The target is thymidylate kinase from Mycoplasma: MFIVIEGIDNSGKTTLINFLKNVLIDNPLILKKFSKVCFTSEPYGPKGETTKFIEISKAIFSKEYSISAETESLLFLAARNENLEIFIRPKLKENSLIICDRYFLSTLAYQAYLKKVDFNWLNLNMNFISNQLTPDLIFVIGITKEDWKRNINNKKKQKQLNKLDCLSYSFEELIEAYDWASKKLQEAGENIVSIPNSLSLLEKSNFIISKILDLSIK

The starting design is a 70-residue minibinder: MRDDYEAKVEVELIGKNSIMFLVKSDRPLTDEELIEVLREAIGDRYDVDFENAEVFPDSDGVYYVAVPRR

Predicted complex (target, then binder):
Amino acid sequence: MFIVIEGIDNSGKTTLINFLKNVLIDNPLILKKFSKVCFTSEPYGPKGETTKFIEISKAIFSKEYSISAETESLLFLAARNENLEIFIRPKLKENSLIICDRYFLSTLAYQAYLKKVDFNWLNLNMNFISNQLTPDLIFVIGITKEDWKRNINNKKKQKQLNKLDCLSYSFEELIEAYDWASKKLQEAGENIVSIPNSLSLLEKSNFIISKILDLSIK
Amino acid sequence: MRDDYEAKVEVELIGKNSIMFLVKSDRPLTDEELIEVLREAIGDRYDVDFENAEVFPDSDGVYYVAVPRR
């Protein structure tokens, strides 16, 4: 089963995914259903993969030079292709539950909506790389503007002197981009599920597990 | 010190690999303060490794803490 978790930058997505790791490893219904629970992310790949994903990520996030939005899109798609070939496709053959941190929705929201890369070109390349492999569920994390601002302020206190993260896009621009991208994927038949913002971490995890188990009913 | 705040500890999940605690306090706590609260509340009731605990802030003064079992 291939599950994707999506959310705007500073939505608390990383905290939820790390929390979900702790809950899933001890869930008896999940462990009865799946041989393995596996985690990966874009553009970084699975834990323990270093060289190829590091080099691609360095090119995407370089402070030494700029790249075009089309080049950035192709680099994200290169990382996606490697993640599919070396990890996702092999693990799916092994009765695995795969949790992927960012996929289609992130590419559409950031590259197509915010950076104005041509949708038809990007969508064609995304679909070619996926080769009919689509997520079984796409979870979208909600966040309030107040909580989003708090998360940014906590980043600043902890060690971040990077002004660019705070000034790249407004909360409203990010929400608009994600809403647009979600609509595009829903029109294409993708199964998008919103996680209520008001839930605790445990409630959010139980909501995700409930949806996974509902799909896996035999 | 401990006299400048109050905290409550609940056991949320007991797993084979870890125990998930819920800590609620009347002010924000550091990771160090959270571990001290847990050591005091739990003692030796569970055979756990507090040095490898993982902290998950949920809301103001609310923390989930996953502590590996030995």
């Amino acid at each position: 089963m291939f599950i994707v978790i999506e959310g705007i930058d500073n939505s608390g997505k990383t905290t939820l995914i790390n929390f979900l790791k702790n809950v899933l490893i001890d869930n008896p219904l999940i462990l009865k259903k799946f041989s393995k629970v596996c985690f990966t992310s874009e553009p970084y790949g699975p834990k323990g993969e270093t060289t190829k994903f590091i080099e691609i990520s360095k090119a995407i996030f370089s402070k030494e030079y700029s790249i075009s939005a089309e080049t950035e899109s192709l680099l994200f798609l290169a990382a996606r292709n490697e993640n599919l070939e070396i990890f996702i496709r092999p693990k799916l053959k092994e009765n695995s539950l795969i949790i992927c941190d960012r996929y289609f929705l992130s590419t559409l929201a950031y590259q197509a909506y915010l950076k104005k890369v041509d949708f038809n070109w990007l969508n064609l390349n995304m679909n070619f790389i996926s080769n009919q492999l689509t997520p079984d569920l796409i979870f979208v994390i909600g966040i309030t503007k107040e909580d989003w601002k708090r998360n940014i302020n906590n980043k600043k206190k902890q060690k971040q002197l990077n002004k660019l993260d705070c000034l790249s896009y407004s909360f409203e621009e990010l929400i608009e981009a994600y809403d647009w991208a979600s609509k595009k994927l829903q029109e294409a038949g993708e199964n998008i599920v919103s996680i209520p913002n008001s839930l605790s971490l445990l409630e959010k995890s139980n909501f995700i597990i409930s949806k996974i188990l509902d799909l896996s009913i035999k | 010190m401990r006299d400048d705040y109050e905290a409550k500890v609940e056991v949320e999940l007991i797993g084979k690999n870890s125990i998930m605690f819920l800590v609620k306090s009347d002010r924000p706590l550091t990771d160090e303060e959270l571990i001290e609260v847990l050591r005091e509340a739990i003692g030796d009731r569970y055979d756990v490794d507090f040095e490898n605990a993982e902290v998950f802030p949920d809301s103001d003064g609310v923390y989930y803490v996953a502590v590996p079992r030995r």

The site spans two helical stretches of the target, one carrying N18, F19, N22 and V23, the other L201 and L202, plus loop residues D26 and S200. The binder's strands lay L13, M20, F56, Y64 and A66 against this surface. Hydrogen bonds run from binder K16, N17 and S18 to target D26, from binder E54 to target N22, from binder D58 to the target's L201 backbone, and from binder Y64 to target S200.

Every structure, gain, loss and tie here is computed rather than measured. All mutations are in the binder, and each mutant is built from and compared with the best design so far.

Does binding get better or worse with G to K at position 15, S to F at 18, T to S at 30 and Y to F at 64?

Prediction: Worse, most likely. F64 still rests against target F19, L201 and L202 but lacks the hydroxyl that bonded to S200. Binder positions 17 and 18 also lose hydrogen bonds to target D26, as does binder E54 to target N22. New contacts, binder F18 against target N22 and a salt bridge from binder D60 to target R150, apparently cannot compensate.

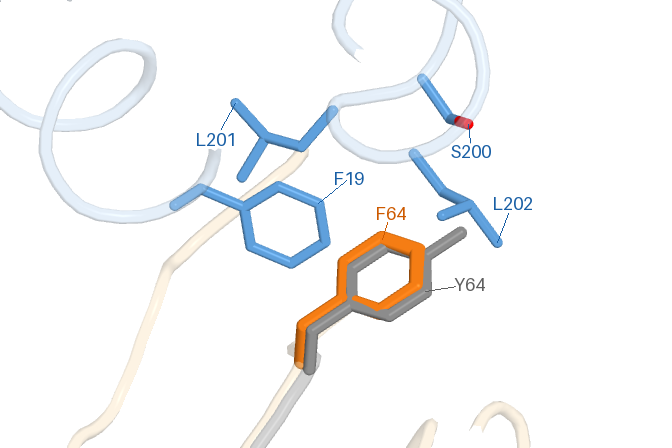
Y to F at position 64, with the old side chain gray, the new one orange, and target F19, S200, L201 and L202 blue. Throughout, dashed lines are the polar contacts of just the one model drawn; some don't hold up in repeat predictions, and the text doesn't count them.

Do G to K at position 15, D to K at 31, D to V at 58 and Y to F at 64 reduce affinity?

Prediction: Yes, sharply, and no reliable bound arrangement emerges. Neither V58 nor F64 has a side chain that can hydrogen bond, so the loss of both links to target S200 and L201 is a plausible cause.

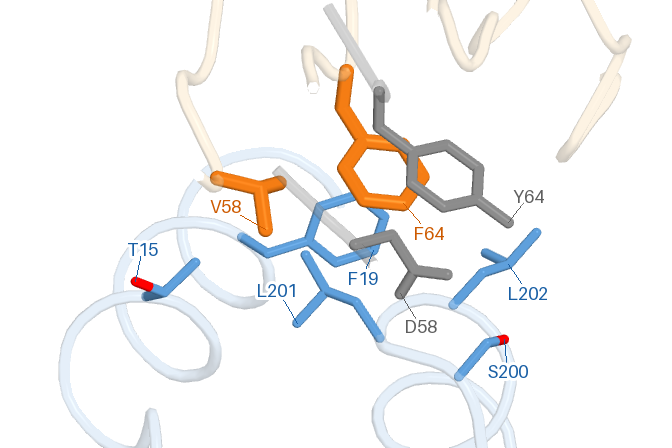
Y to F at position 64 and D to V at 58, near target F19, S200, L201 and L202.

Suppose you could order the mutant with E to K at position 12 and N to Q at 17. Would it bind better or worse?

Prediction: Better, and both mutations carry forward. K12 settles against target L202, which E12 only grazed. Q17, one carbon longer than asparagine, lies against target I25 and D26 and trades a hydrogen bond to D26 for one to the I25 backbone. Binder S18 gains a backbone bond to D26. Either mutation could be responsible.

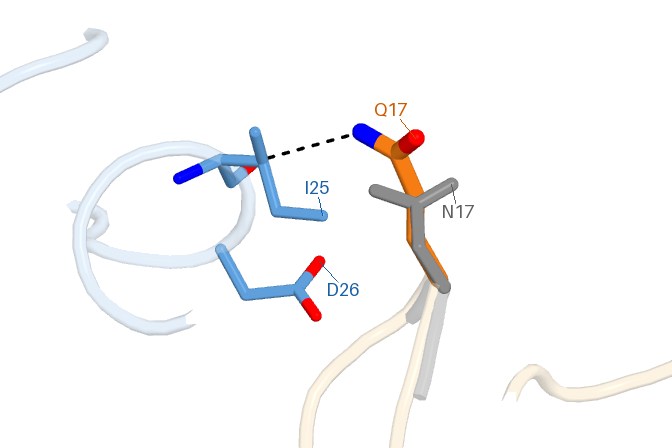
N to Q at position 17, beside target I25 and D26.

Are D to L at position 58 and V to E at 62 likely to hurt the interaction?

Prediction: Yes, badly, leaving no convincing complex. Leucine is close to aspartate in size but cannot accept a hydrogen bond from the target's L201 backbone. That may explain the drop, though V62, with no lasting target contact, could matter indirectly.

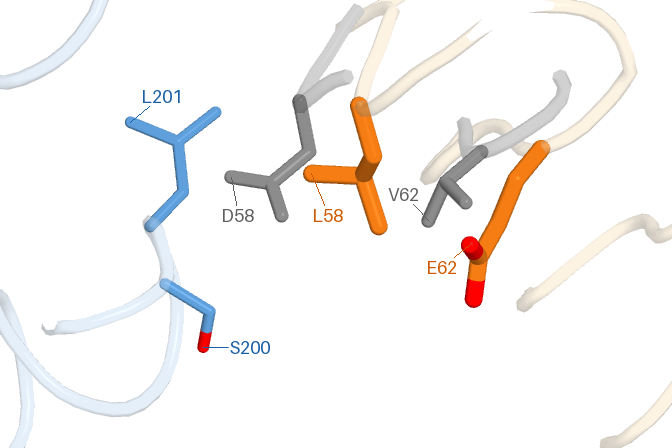
D to L at position 58 and V to E at 62, with target S200 and L201.

Is K to Q at position 12 with F to I at 56 harmful or helpful to the complex?

Prediction: Very harmful, and the binder's placement becomes uncertain. F56 had spread its ring across target N18, F19 and N22, a surface that smaller, branched isoleucine probably covers poorly. Binder K12's contact with target L202 may suffer too.

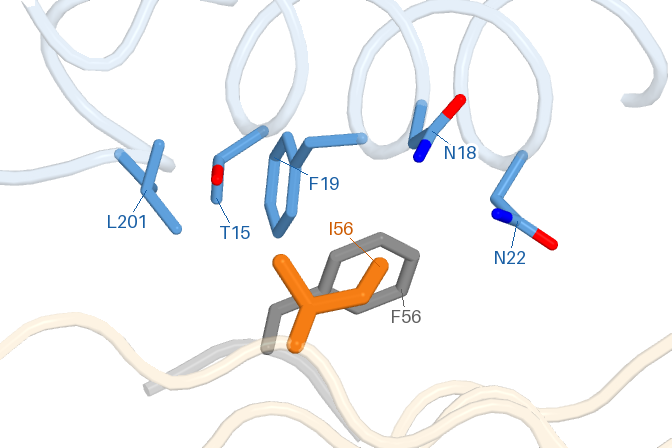
F to I at position 56, near target N18, F19 and N22.

After L to A at position 13 and F to Y at 56, does the binder hold on more or less tightly?

Prediction: Far less tightly, it seems. Short A13 loses leucine's contact with target V23. Y56 keeps target N18 and F19, exchanges N22 for T15, and hydrogen bonds to the N18 backbone. Lost hydrophobic packing, an altered ring fit or both may outweigh that new bond.

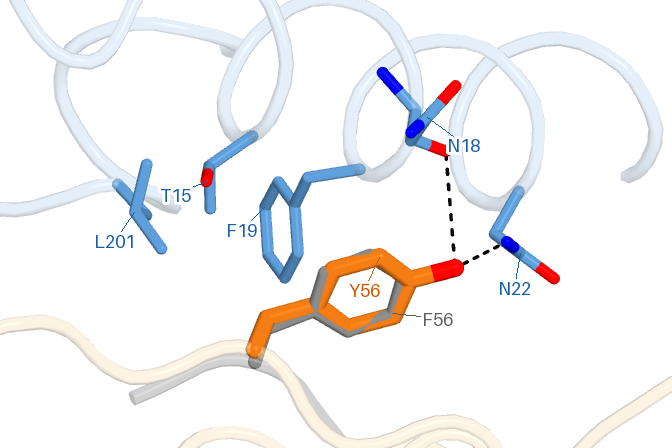
F to Y at position 56, with target T15, N18, F19 and N22.

Does binding improve or worsen with K to E at position 12 and L to I at 13?

Prediction: Most likely neither, so K12 and L13 stay. E12 still meets target L202, and I13 still meets target V23. This suggests that charge matters little at 12 and that a similarly sized hydrophobic side chain serves at 13.

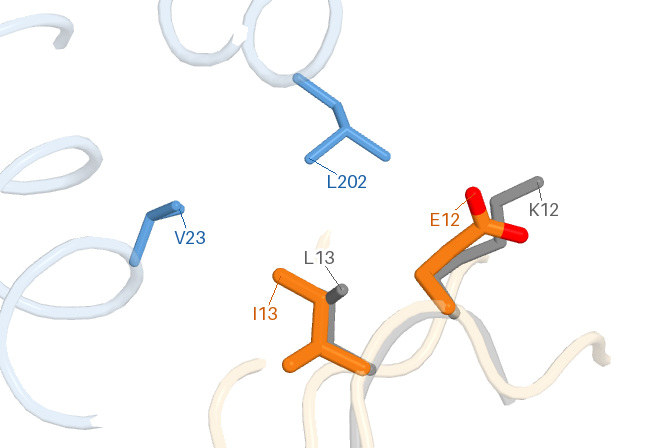
L to I at position 13 and K to E at 12, with target V23 and L202.

Do S to I at position 18 and S to A at 25 lower affinity?

Prediction: No, they raise it, and both are kept. I18 retains the bond to target D26, which uses the binder's backbone and needs no serine hydroxyl. Position 25 makes no lasting contact, and binder Q17 loses its bond to target I25, so the contacts don't explain the gain. Isoleucine's preference for strands may help.

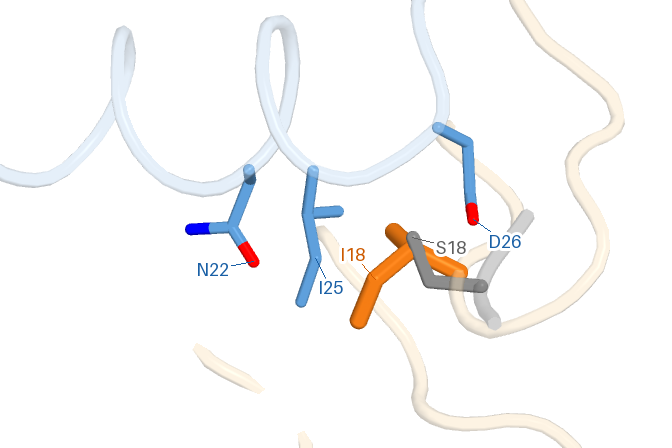
S to I at position 18, near target N22, I25 and D26.

If you ordered Q to S at position 17, I to V at 18, E to K at 54 and D to L at 58, would you get a better or worse binder?

Prediction: Much worse, with no dependable fit. The mutations remove the acidic groups that bond to target N22 and L201 and shorten the side chain lying against target I25 and D26. Any of these could contribute.

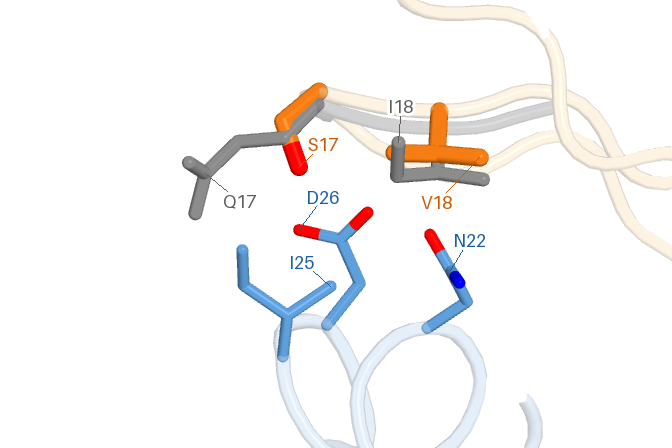
Q to S at position 17 and I to V at 18, overlaid on the earlier design's pose by target N22, I25 and D26.

Should we expect Q to N at position 17 and F to E at 56 to hurt?

Prediction: Yes, severely, and the binder finds no clear seat. Asparagine at 17 was compatible with the starting complex, so suspicion falls on E56, which puts a charge where a ring lay against target N18 and F19.

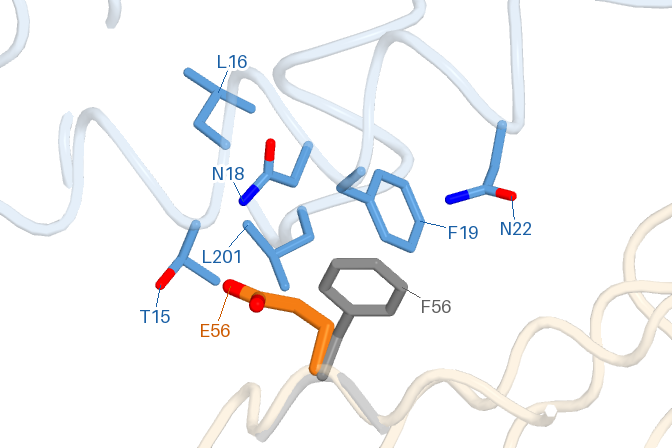
F to E at position 56, overlaid on the earlier pose by target N18, F19 and N22.

Do F to K at position 56 and Y to F at 64 help or harm the complex?

Prediction: They harm it greatly, leaving its geometry unresolved. Flexible, charged lysine is probably a poor substitute for a flat ring against target F19, and F64 again lacks the hydroxyl for target S200.

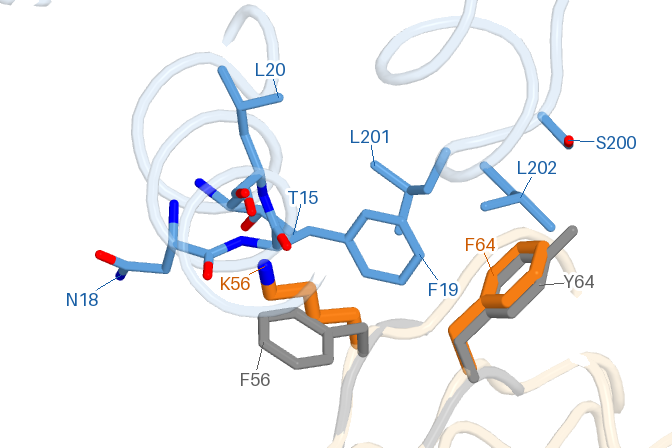
Y to F at position 64 and F to K at 56, overlaid on the earlier pose by target N18, F19 and S200.

After I to Y at position 18, F to D at 56, P to A at 57 and V to I at 65, is binding tighter or looser?

Prediction: Far looser, with no trustworthy placement. Binder P57 only brushed target L201, and V65 had no stable contact. Short, charged aspartate replacing the ring against target F19 is the likeliest cause, though it isn't isolated.

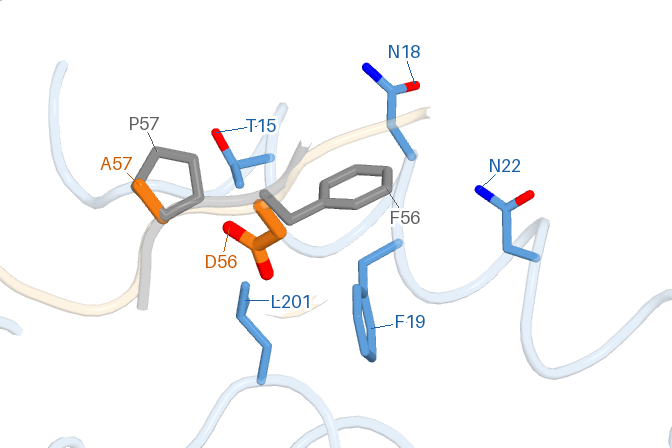
F to D at position 56 and P to A at 57, overlaid on the earlier pose by target N18, F19 and L201.

Is binding better or worse with E to R at position 54, D to P at 58, Y to R at 64 and A to V at 66?

Prediction: Far worse, most likely, and no credible complex forms. All four original residues touched the target, 54 and 66 at N22, and 58 and 64 around S200 and L201. Arginine probably suits Y64's hydrophobic surroundings poorly, and proline may distort its strand.

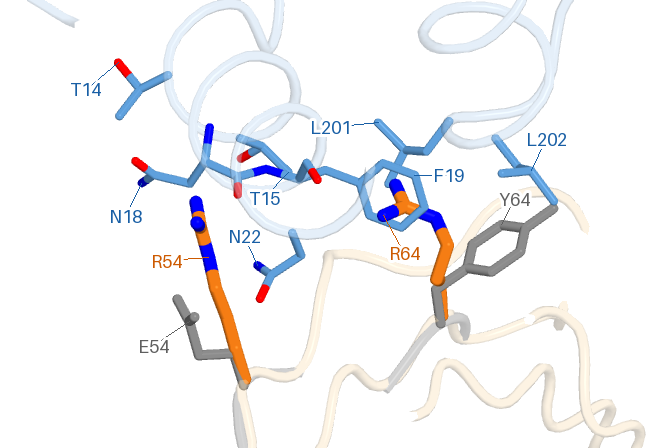
Y to R at position 64 and E to R at 54, overlaid on the earlier pose by target F19, N22, L201 and L202.

Does affinity fall with Q to V at position 17, M to H at 20, E to H at 54 and D to M at 58?

Prediction: Yes, steeply, and the new contacts cannot be read reliably. Histidine is more polar than the methionine that lay against target F19, and M58 is unlikely to replace aspartate's bond to target L201. The damage may well be shared.

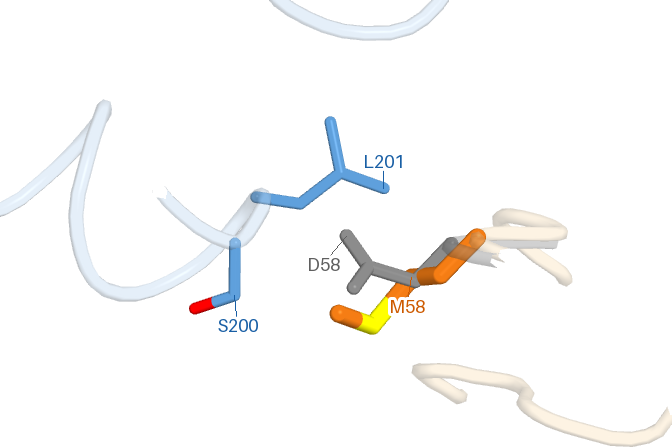
D to M at position 58, overlaid on the earlier pose by target S200 and L201.

Say you're considering K to E at position 16 with P to K at 57. Does this mutant bind better or worse?

Prediction: Much worse, without a well-defined bound position. K16 bonded to target D26 through its backbone, which glutamate could also do, but a negative charge may be repelled there. Losing proline could also loosen the strand between binder F56 and D58.

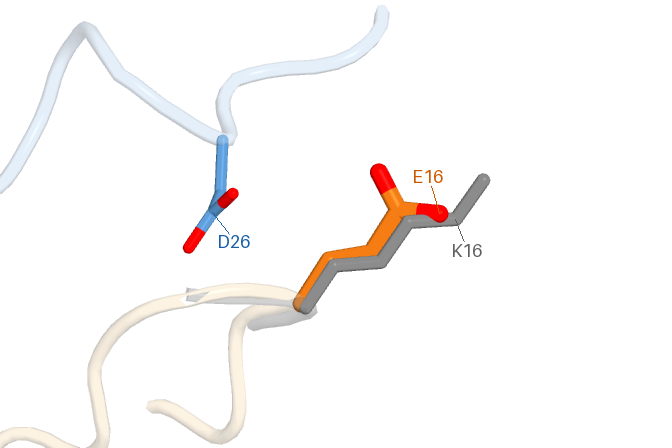
K to E at position 16, overlaid on the earlier pose by target D26.

Are L to F at position 13 and M to I at 20 likely to weaken the interaction?

Prediction: Yes, they likely weaken it. Bulkier F13 touches target D26 instead of V23, giving up a hydrophobic partner for a charged one, which may be the cost. I20 still reaches target F19, though its branched shape could fit differently.

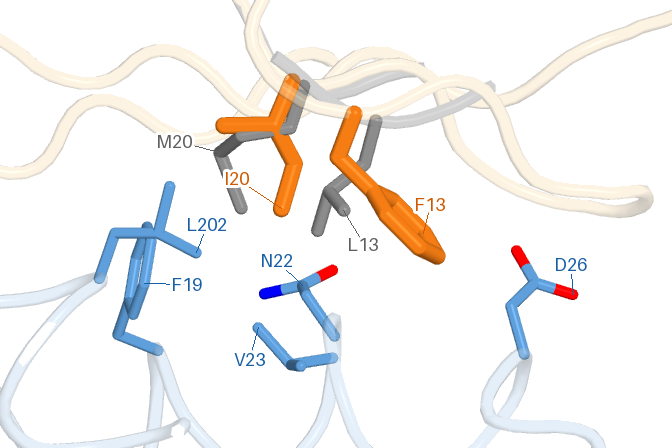
M to I at position 20 and L to F at 13, with target F19, V23 and D26.

Is the combination of I to E at position 14, V to I at 23, D to S at 26 and D to E at 60 harmful or helpful?

Prediction: Helpful, and all four are kept. Binder D60 only skimmed target R150, and none of the new residues touches the target consistently. Their contacts don't explain the gain, which might come through the binder's own fold.

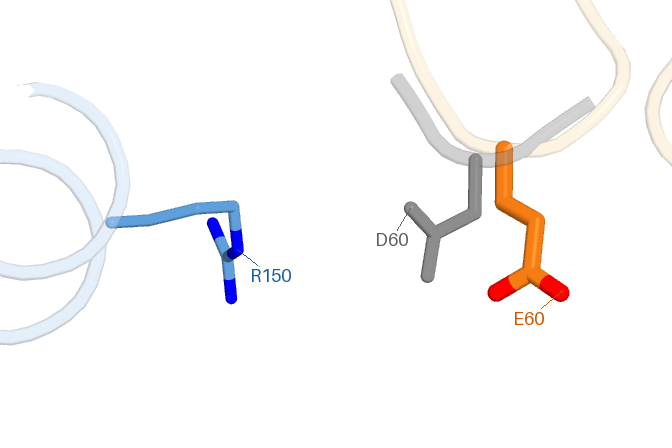
D to E at position 60, with target R150.

That mutant is the best design overall, predicted to bind far better than the start through a confidently modelled interface: MRDDYEAKVEVKLEGKQIIMFLIKASRPLTDEELIEVLREAIGDRYDVDFENAEVFPDSEGVYYVAVPRR

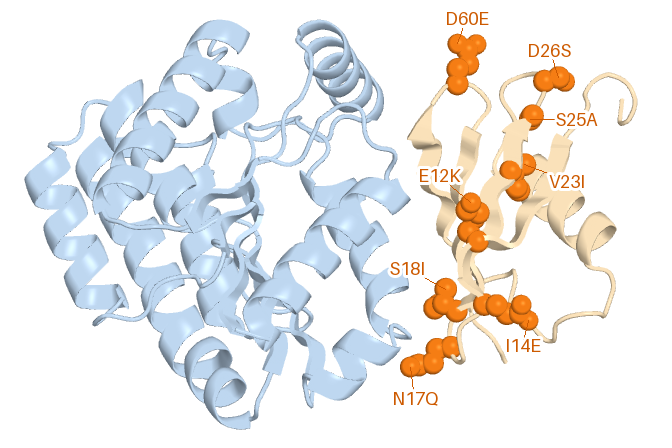
The final complex, with the target pale blue, the binder pale orange, and side chains that differ from the start as orange spheres.

So what does this target want? Every mutant combines mutations, so lessons about single positions are inferences. The predictions favor hydrophobic cover for target F19, supplied by binder M20, F56 and Y64, with a medium-sized aliphatic residue at 13, leucine or isoleucine, against target V23. Binder position 12 appears to accept either lysine or glutamate against target L202, and small A66 sits against target N22.

Around that core, they favor polar side chains with specific partners: binder D58 for the target's L201 backbone, the Y64 hydroxyl for target S200, and E54 for target N22. Binder residues 16 to 18 hold target D26 through their backbone, while Q17 and I18 lie against target I25 in the final model.

The predictions argue most consistently against replacing F56 or making position 58 nonpolar, since every mutant that does either fares far worse. More tentatively, they discourage removing the Y64 hydroxyl, making position 13 tiny or aromatic, and placing a negative charge at 16, next to the target's D26.